Researcher: The target is a bacterial 8-oxo-dGTP diphosphatase, with the sequence MSHSTSSLPNAGNCTARHLHVTCAIIERSGLVLAARRGPAMSMAGKWEFPGGKIEAGETATDCLRRELMEELTISARIGPALTPHTHHYSGILTVTLHPFLCTIEAGEPLAHEHDHLLWLPPAELAALDWAAADLPVLAEYLARR

The starting minibinder is MTPEMRELLEALVTYPKHVRMRPKGANAADEDEFEAYEFVFDPDISEEDREDARLIISTIRREEAAQ

Folding the sequences together gives this model.
Amino acid sequence: MSHSTSSLPNAGNCTARHLHVTCAIIERSGLVLAARRGPAMSMAGKWEFPGGKIEAGETATDCLRRELMEELTISARIGPALTPHTHHYSGILTVTLHPFLCTIEAGEPLAHEHDHLLWLPPAELAALDWAAADLPVLAEYLARR
Amino acid sequence: MTPEMRELLEALVTYPKHVRMRPKGANAADEDEFEAYEFVFDPDISEEDREDARLIISTIRREEAAQ
Repeated sequence: MSHSTSSLPNAGNCTARHLHVTCAIIERSGLVLAARRGPAMSMAGKWEFPGGKIEAGETATDCLRRELMEELTISARIGPALTPHTHHYSGILTVTLHPFLCTIEAGEPLAHEHDHLLWLPPAELAALDWAAADLPVLAEYLARR
Repeated sequence: MTPEMRELLEALVTYPKHVRMRPKGANAADEDEFEAYEFVFDPDISEEDREDARLIISTIRREEAAQ
């Protein structure tokens, strides 16, 4: 089977690509975990809710469980979903963040690429320098409280 | 780089973990220009993800050239 792209993808492949990404709002003892992107990561110094892209054949909850083990070395209980938030980038990329409330079943968070982990009361979360895409997720979380 | 293209670039390197952006030279942290960076694909990247990333990168490159 030829894998060569003797003809480039048509307008269908130039249609906005749609990525589905999970993120975790991890609660413990009235505090919420925030993670700061480390110096080896793009956008170093920005804070985010940890998570990642849903891969083919995964459910959102399987994805998030996998990502939290990889990024933080924890086993998490995935709780209720919040509203998915969709972001459009220049008509060629669309990203929907699927946020979940989570708790830790096992392990203590240990970051592998993030350079700082911080447990904060919800009222203090907004003071952090958040990645732009996480702001609507944070706003919904705070509004529900 | 325009704010719109910067946002697209940030989305590319934030969500899929298969593309990383790194400076071509020692002082890329001082550069806001798209051409100051190179992109490294994860060796295990799927062909679909690779083509998506190339499309996004080429789009940004075209917009920068049209300045």

Modeller: All structures and binding effects here are model predictions, so experiments might show something different.

Researcher: The first trial is D32->N, in a binder loop whose contacts are unknown because the starting design has no reliable placement on the target. What happens to predicted binding?

Modeller: It probably stays level. Removing the charge leaves the placement just as uncertain, and the starting design remains the template, the best so far on which each mutation is made.

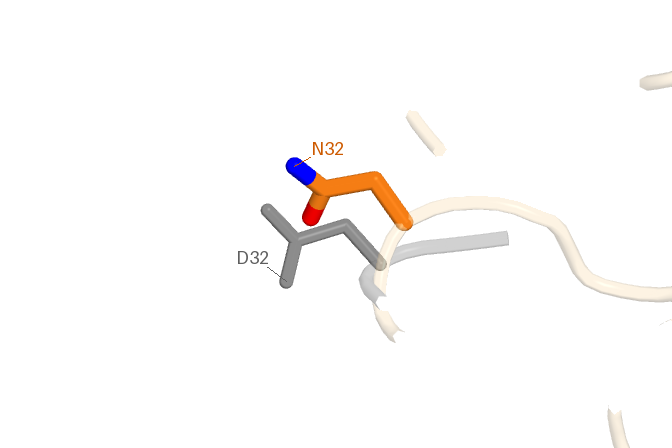
D32->N, with no target residue near enough to draw; close-ups show the old side chain in gray, the new in orange and target residues in blue. The close-ups each come from a single predicted structure, whose polar contacts are dashed; the text follows the consensus of the predictions, so the two can differ.

Researcher: V13 in the binder's first helix also has no assignable contacts. Is V13->L deleterious to predicted binding?

Modeller: No, it is computed to be highly advantageous, and it enters the template. L13 rests against target S42 and hydrogen-bonds to it through the backbone. Leucine suits a helix better than valine, which branches at its beta carbon, so it may help steady this segment against the target's loop.

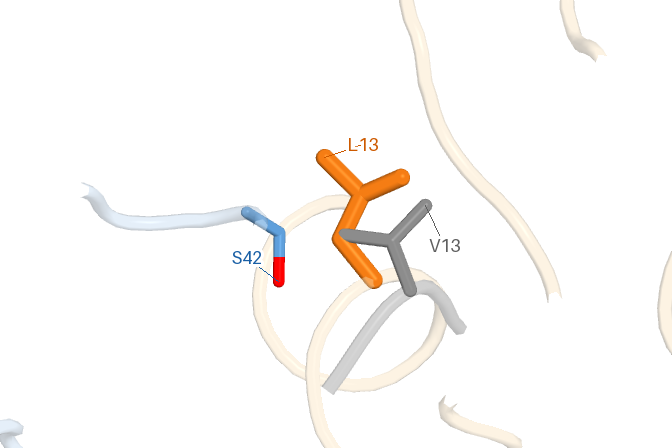
V13->L beside target S42.

Researcher: Binder P16, in the loop after that helix, only grazes target L19. If P16->V were the only difference from the template, would predicted binding remain the same?

Modeller: No, it would increase in the model, so V16 is carried forward. Valine also just grazes L19, so the contacts don't explain the gain. Releasing proline's constraint on the backbone while keeping a hydrophobic side chain may contribute.

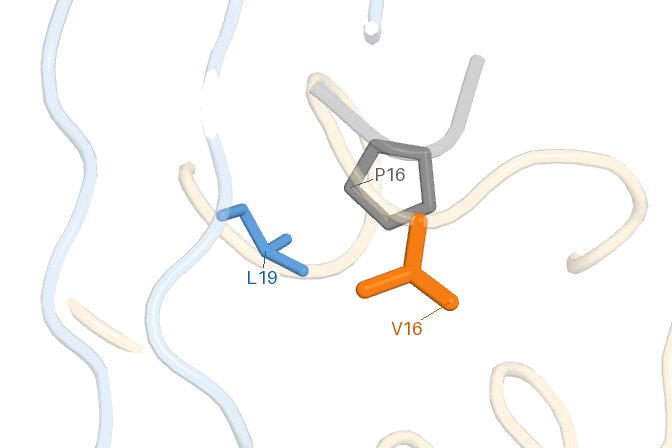
P16->V beside target L19.

Researcher: E10 in the binder's first helix lies against target M43. Is the binder expected to bind better or worse after E10->H?

Modeller: Much worse, apparently, so E10 stays. Histidine touches target M43 and S42, with a backbone hydrogen bond to S42, but the binder shifts. Its L8 leaves target Y89, and its E48 and D49 lose their hold on target R17. Accommodating the ring seems to cost more elsewhere than it gains locally.

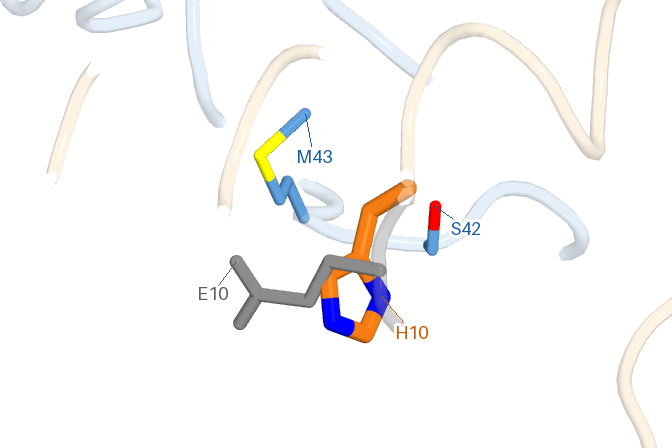
E10->H with target S42 and M43.

Researcher: In the current template, binder L13 only brushes target S42. What happens to predicted binding with L13->I?

Modeller: It probably deteriorates sharply, and leucine is kept. Isoleucine sits against S42, but the pose moves. Binder L55 gains contact with target R17, while binder E48 and D49 lose it and binder D52 leaves target A16. Isoleucine and valine are both beta-branched and both fare poorly here, which suggests that shape matters more than hydrophobicity alone.

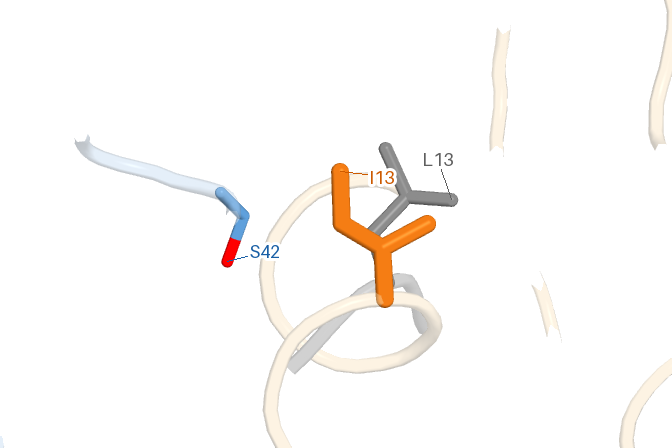
L13->I beside target S42.

Researcher: A11 in the binder's first helix sits against target Y89. Is A11->F deleterious in the predictions?

Modeller: Yes, it is predicted to be deleterious, so it is dropped. The ring reaches target V21, V95, L97 and A133, and in the shifted pose binder E7 hydrogen-bonds to target H87 and Y89. However, binder Y15 leaves target V95, binder K17 loses its salt bridge to target E67, and binder E48 leaves target R17. The larger side chain seems to win its hydrophobic contacts by displacing useful ones.

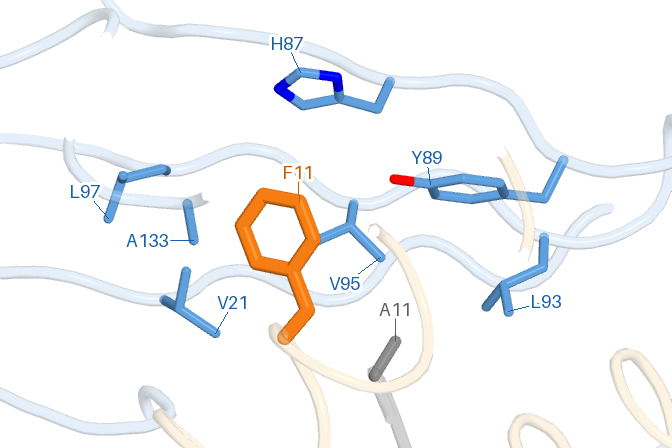
A11->F among target residues including V21, Y89, V95, L97 and A133.

Researcher: Binder Y15, at the end of the first helix, lies on target V21 and V95. With Y15->G as the only change, would predicted binding remain the same?

Modeller: No, it would fall steeply in the model, and Y15 stays. The binder adopts a different pose, with glycine barely reaching target K53. The tyrosine ring probably anchors the binder on those strand valines. Glycine offers them no side chain and may also loosen the helix.

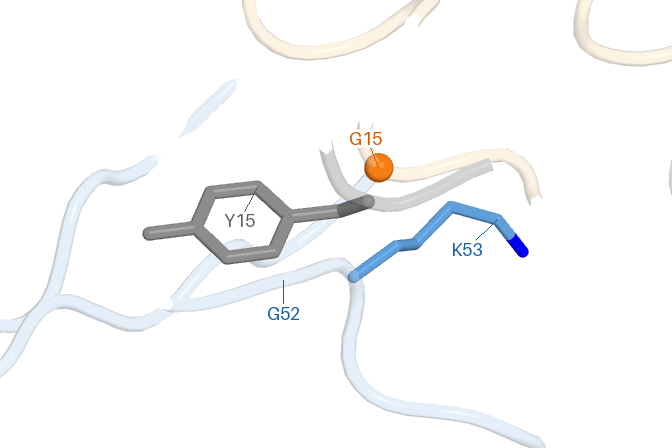
Y15->G near target G52 and K53, with the old binder laid onto the new pose.

Researcher: E4, early in the binder's first helix, has a backbone hydrogen bond with target S90. Would predicted binding be better or worse after E4->N?

Modeller: Far worse, by the prediction, so the template is unchanged. Asparagine hardly touches S90 and the binder shifts. Binder D49 loses its salt bridge to target R17, and binder D52 loses both its contact with target A16 and its hydrogen bond to the R17 backbone.

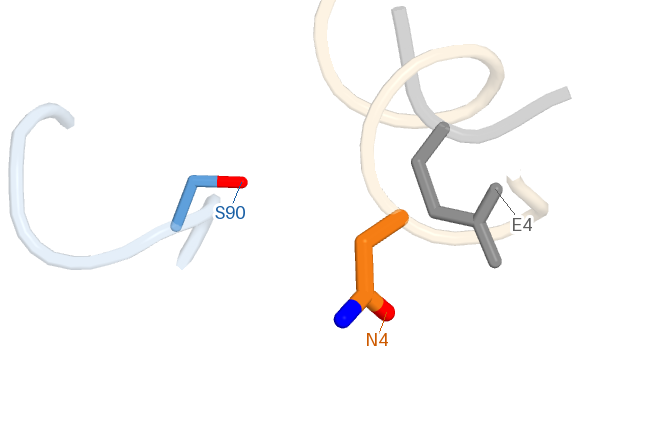
E4->N beside target S90.

Researcher: Starting again from E4 and its backbone bond with target S90, what happens to predicted binding when the binder carries E4->Y?

Modeller: It probably deteriorates greatly, and E4 is retained. Tyrosine leans on S90, and the shifted pose brings binder E10 to target A131 and A132. Binder D52 loses its bond to the target R17 backbone, and binder L55 leaves target C14 and T15. A backbone bond doesn't explain the preference for glutamate, but both replacements remove a negative charge that can stabilize the start of a helix.

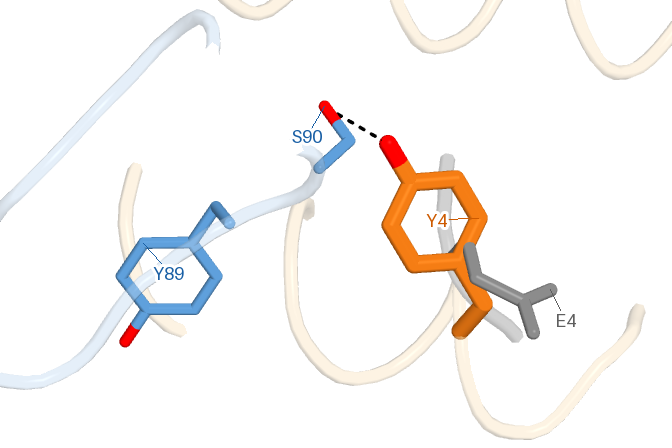
E4->Y with target Y89 and S90.

Researcher: E7 in the same binder helix makes only glancing contact with target Y89. Is E7->D expected to be deleterious to binding?

Modeller: Yes, the model finds it deleterious, so E7 stays. Aspartate sits against Y89 and binder L55 gains target R17, but binder E48, D49 and D52 lose contacts around target A16 and R17. The charge is unchanged, so aspartate's shorter reach or weaker helix preference may be responsible.

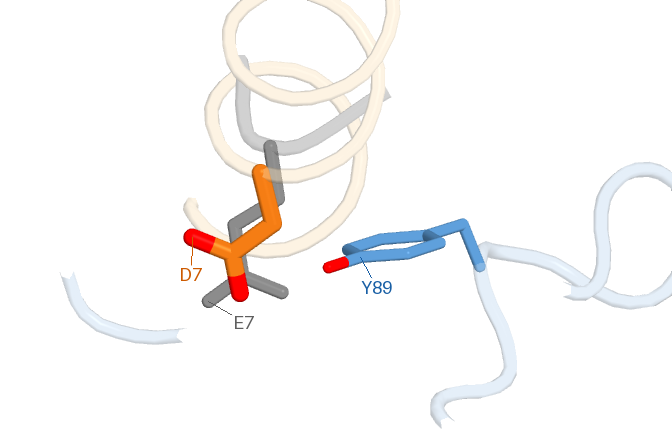
E7->D beside target Y89.

Researcher: Binder V16 just grazes target L19. If V16->A were the only difference from the template, would predicted binding hold steady?

Modeller: No, it is predicted to decrease a great deal, and the mutation is discarded. Alanine makes no lasting contact with the target, and the binder takes a different pose. Valine's bulk may matter more than its light contact suggests.

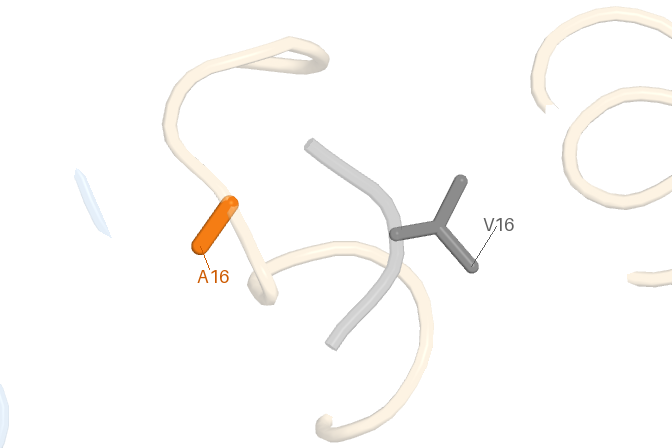
V16->A, with the old binder laid onto the new pose and no target residue near enough to draw.

Researcher: From the same V16, lightly touching target L19, would the modelled binder bind better or worse after V16->Y?

Modeller: Better, according to the model, and Y16 joins L13 in the template. Tyrosine settles against target L19 and L93. Its ring appears to cover a hydrophobic strand surface that proline and valine scarcely reach and alanine misses.

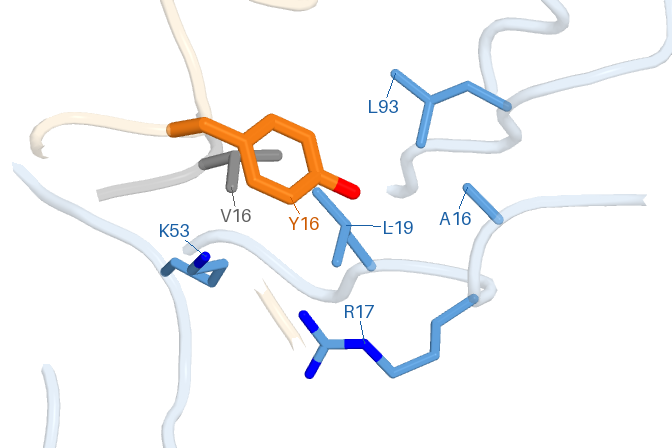
V16->Y among target A16, R17, L19, K53 and L93.

Researcher: D49 in the binder's second helix forms salt bridges with target R17 and K53, and lies near the like-charged target E55. What happens to predicted binding with D49->Q?

Modeller: It probably deteriorates, so D49 is kept. Glutamine only skims target K53 and E55, and the salt bridges are gone. Attraction to the basic residues seems to outweigh any repulsion from E55.

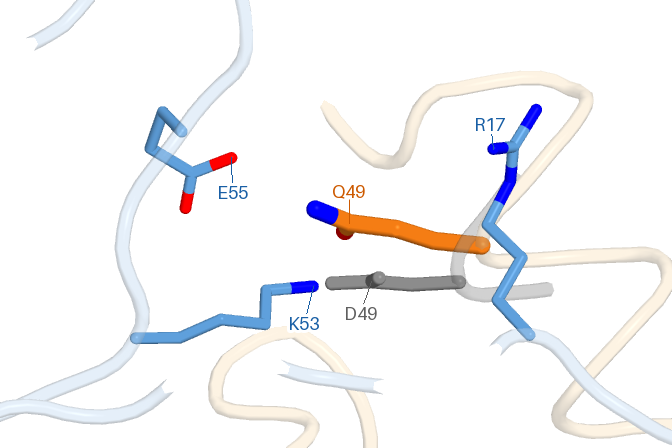
D49->Q with target R17, K53 and E55.

Researcher: Binder A11 still rests on target Y89. Is A11->V deleterious to predicted binding?

Modeller: Yes, it is computed to be severely deleterious, and alanine stays. Valine keeps the Y89 contact, but the pose shifts. Binder Y15 leaves target V95, binder Y16 leaves target L93, and binder K17 loses its salt bridge to target E71. As with phenylalanine, extra bulk seems to unseat the neighbors, and valine's branching may also strain the helix.

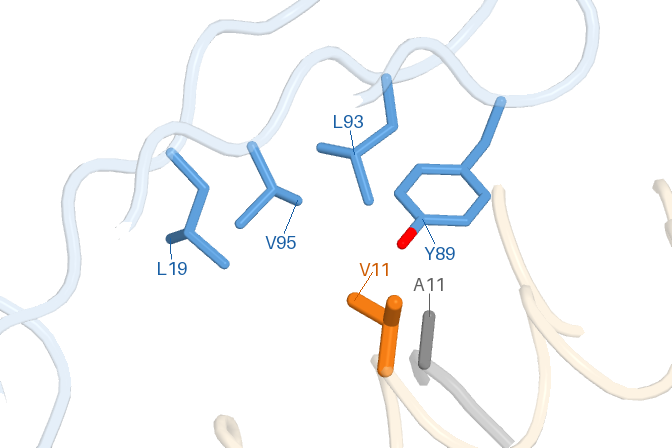
A11->V among target L19, Y89, L93 and V95.

Researcher: R62 in the binder's second helix has no lasting target contact. With R62->E alone, would predicted binding remain the same?

Modeller: Yes, it would be about the same in the model, so the template keeps R62. Glutamate also stays clear of the target, which may be why reversing the charge matters little. The backbone hydrogen bond between binder L13 and target S42 disappears without an evident penalty.

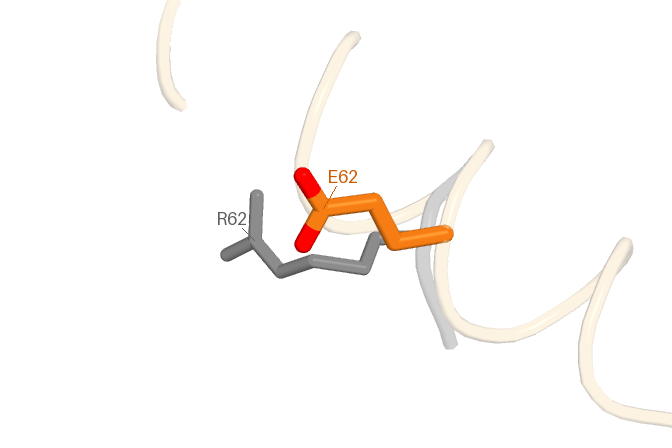
R62->E, with no target residue near enough to draw.

Researcher: E31, in a binder loop, makes no persistent contact with the target. Is binding predicted to be better or worse after E31->P?

Modeller: Neither, it is expected to be similar, and E31 stays. Proline makes no persistent contact either, and the loop appears to tolerate its rigidity.

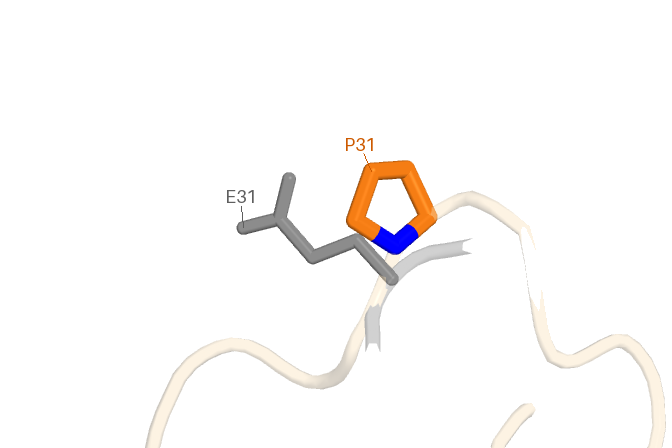
E31->P, with no target residue near enough to draw.

Researcher: Which design is best overall?

Modeller: The one carrying V13->L/P16->Y, with position 16 reached by way of valine. It is predicted to bind far better than the start and has a confidently modelled interface. Its sequence is MTPEMRELLEALLTYYKHVRMRPKGANAADEDEFEAYEFVFDPDISEEDREDARLIISTIRREEAAQ

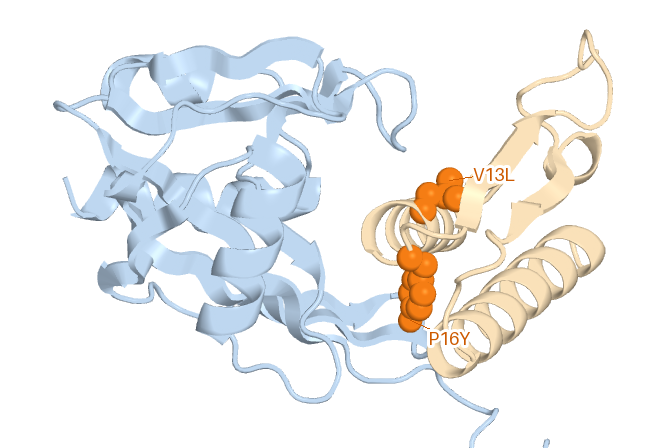
The final complex, with the target in pale blue, the binder in pale orange and the side chains that differ from the start as orange spheres.

Researcher: What does this target want from a binder?

Modeller: The predictions favor aromatic side chains on its hydrophobic strands, with binder Y15 on target V21 and V95 and binder Y16 on target L19 and L93. Nearby, they favor a small alanine at binder position 11 against target Y89, and leucine at position 13 beside target S42.

Complementary charges flank those contacts. Binder D49 pairs with target R17 and K53, and binder K17 with target E67 and E71. Binder E48 rests on target R17, and binder D52 engages both its side chain and backbone. Further along the second helix, binder L55 covers target C14 and T15, binder I56 meets target A16 and L93, and binder T59 meets target I92. Of these positions only 49 is mutated in a trial, so the other roles rest on the modelled structure alone.

The predictions disfavor enlarging binder position 11, beta-branching at 13, very small residues at 15 or 16, and neutralizing 49. They also prefer the binder's glutamates at 4, 7 and 10 to the replacements tried. Above all, they argue against gaining a local contact at the cost of the hold on target R17 or the seating of the binder's tyrosines.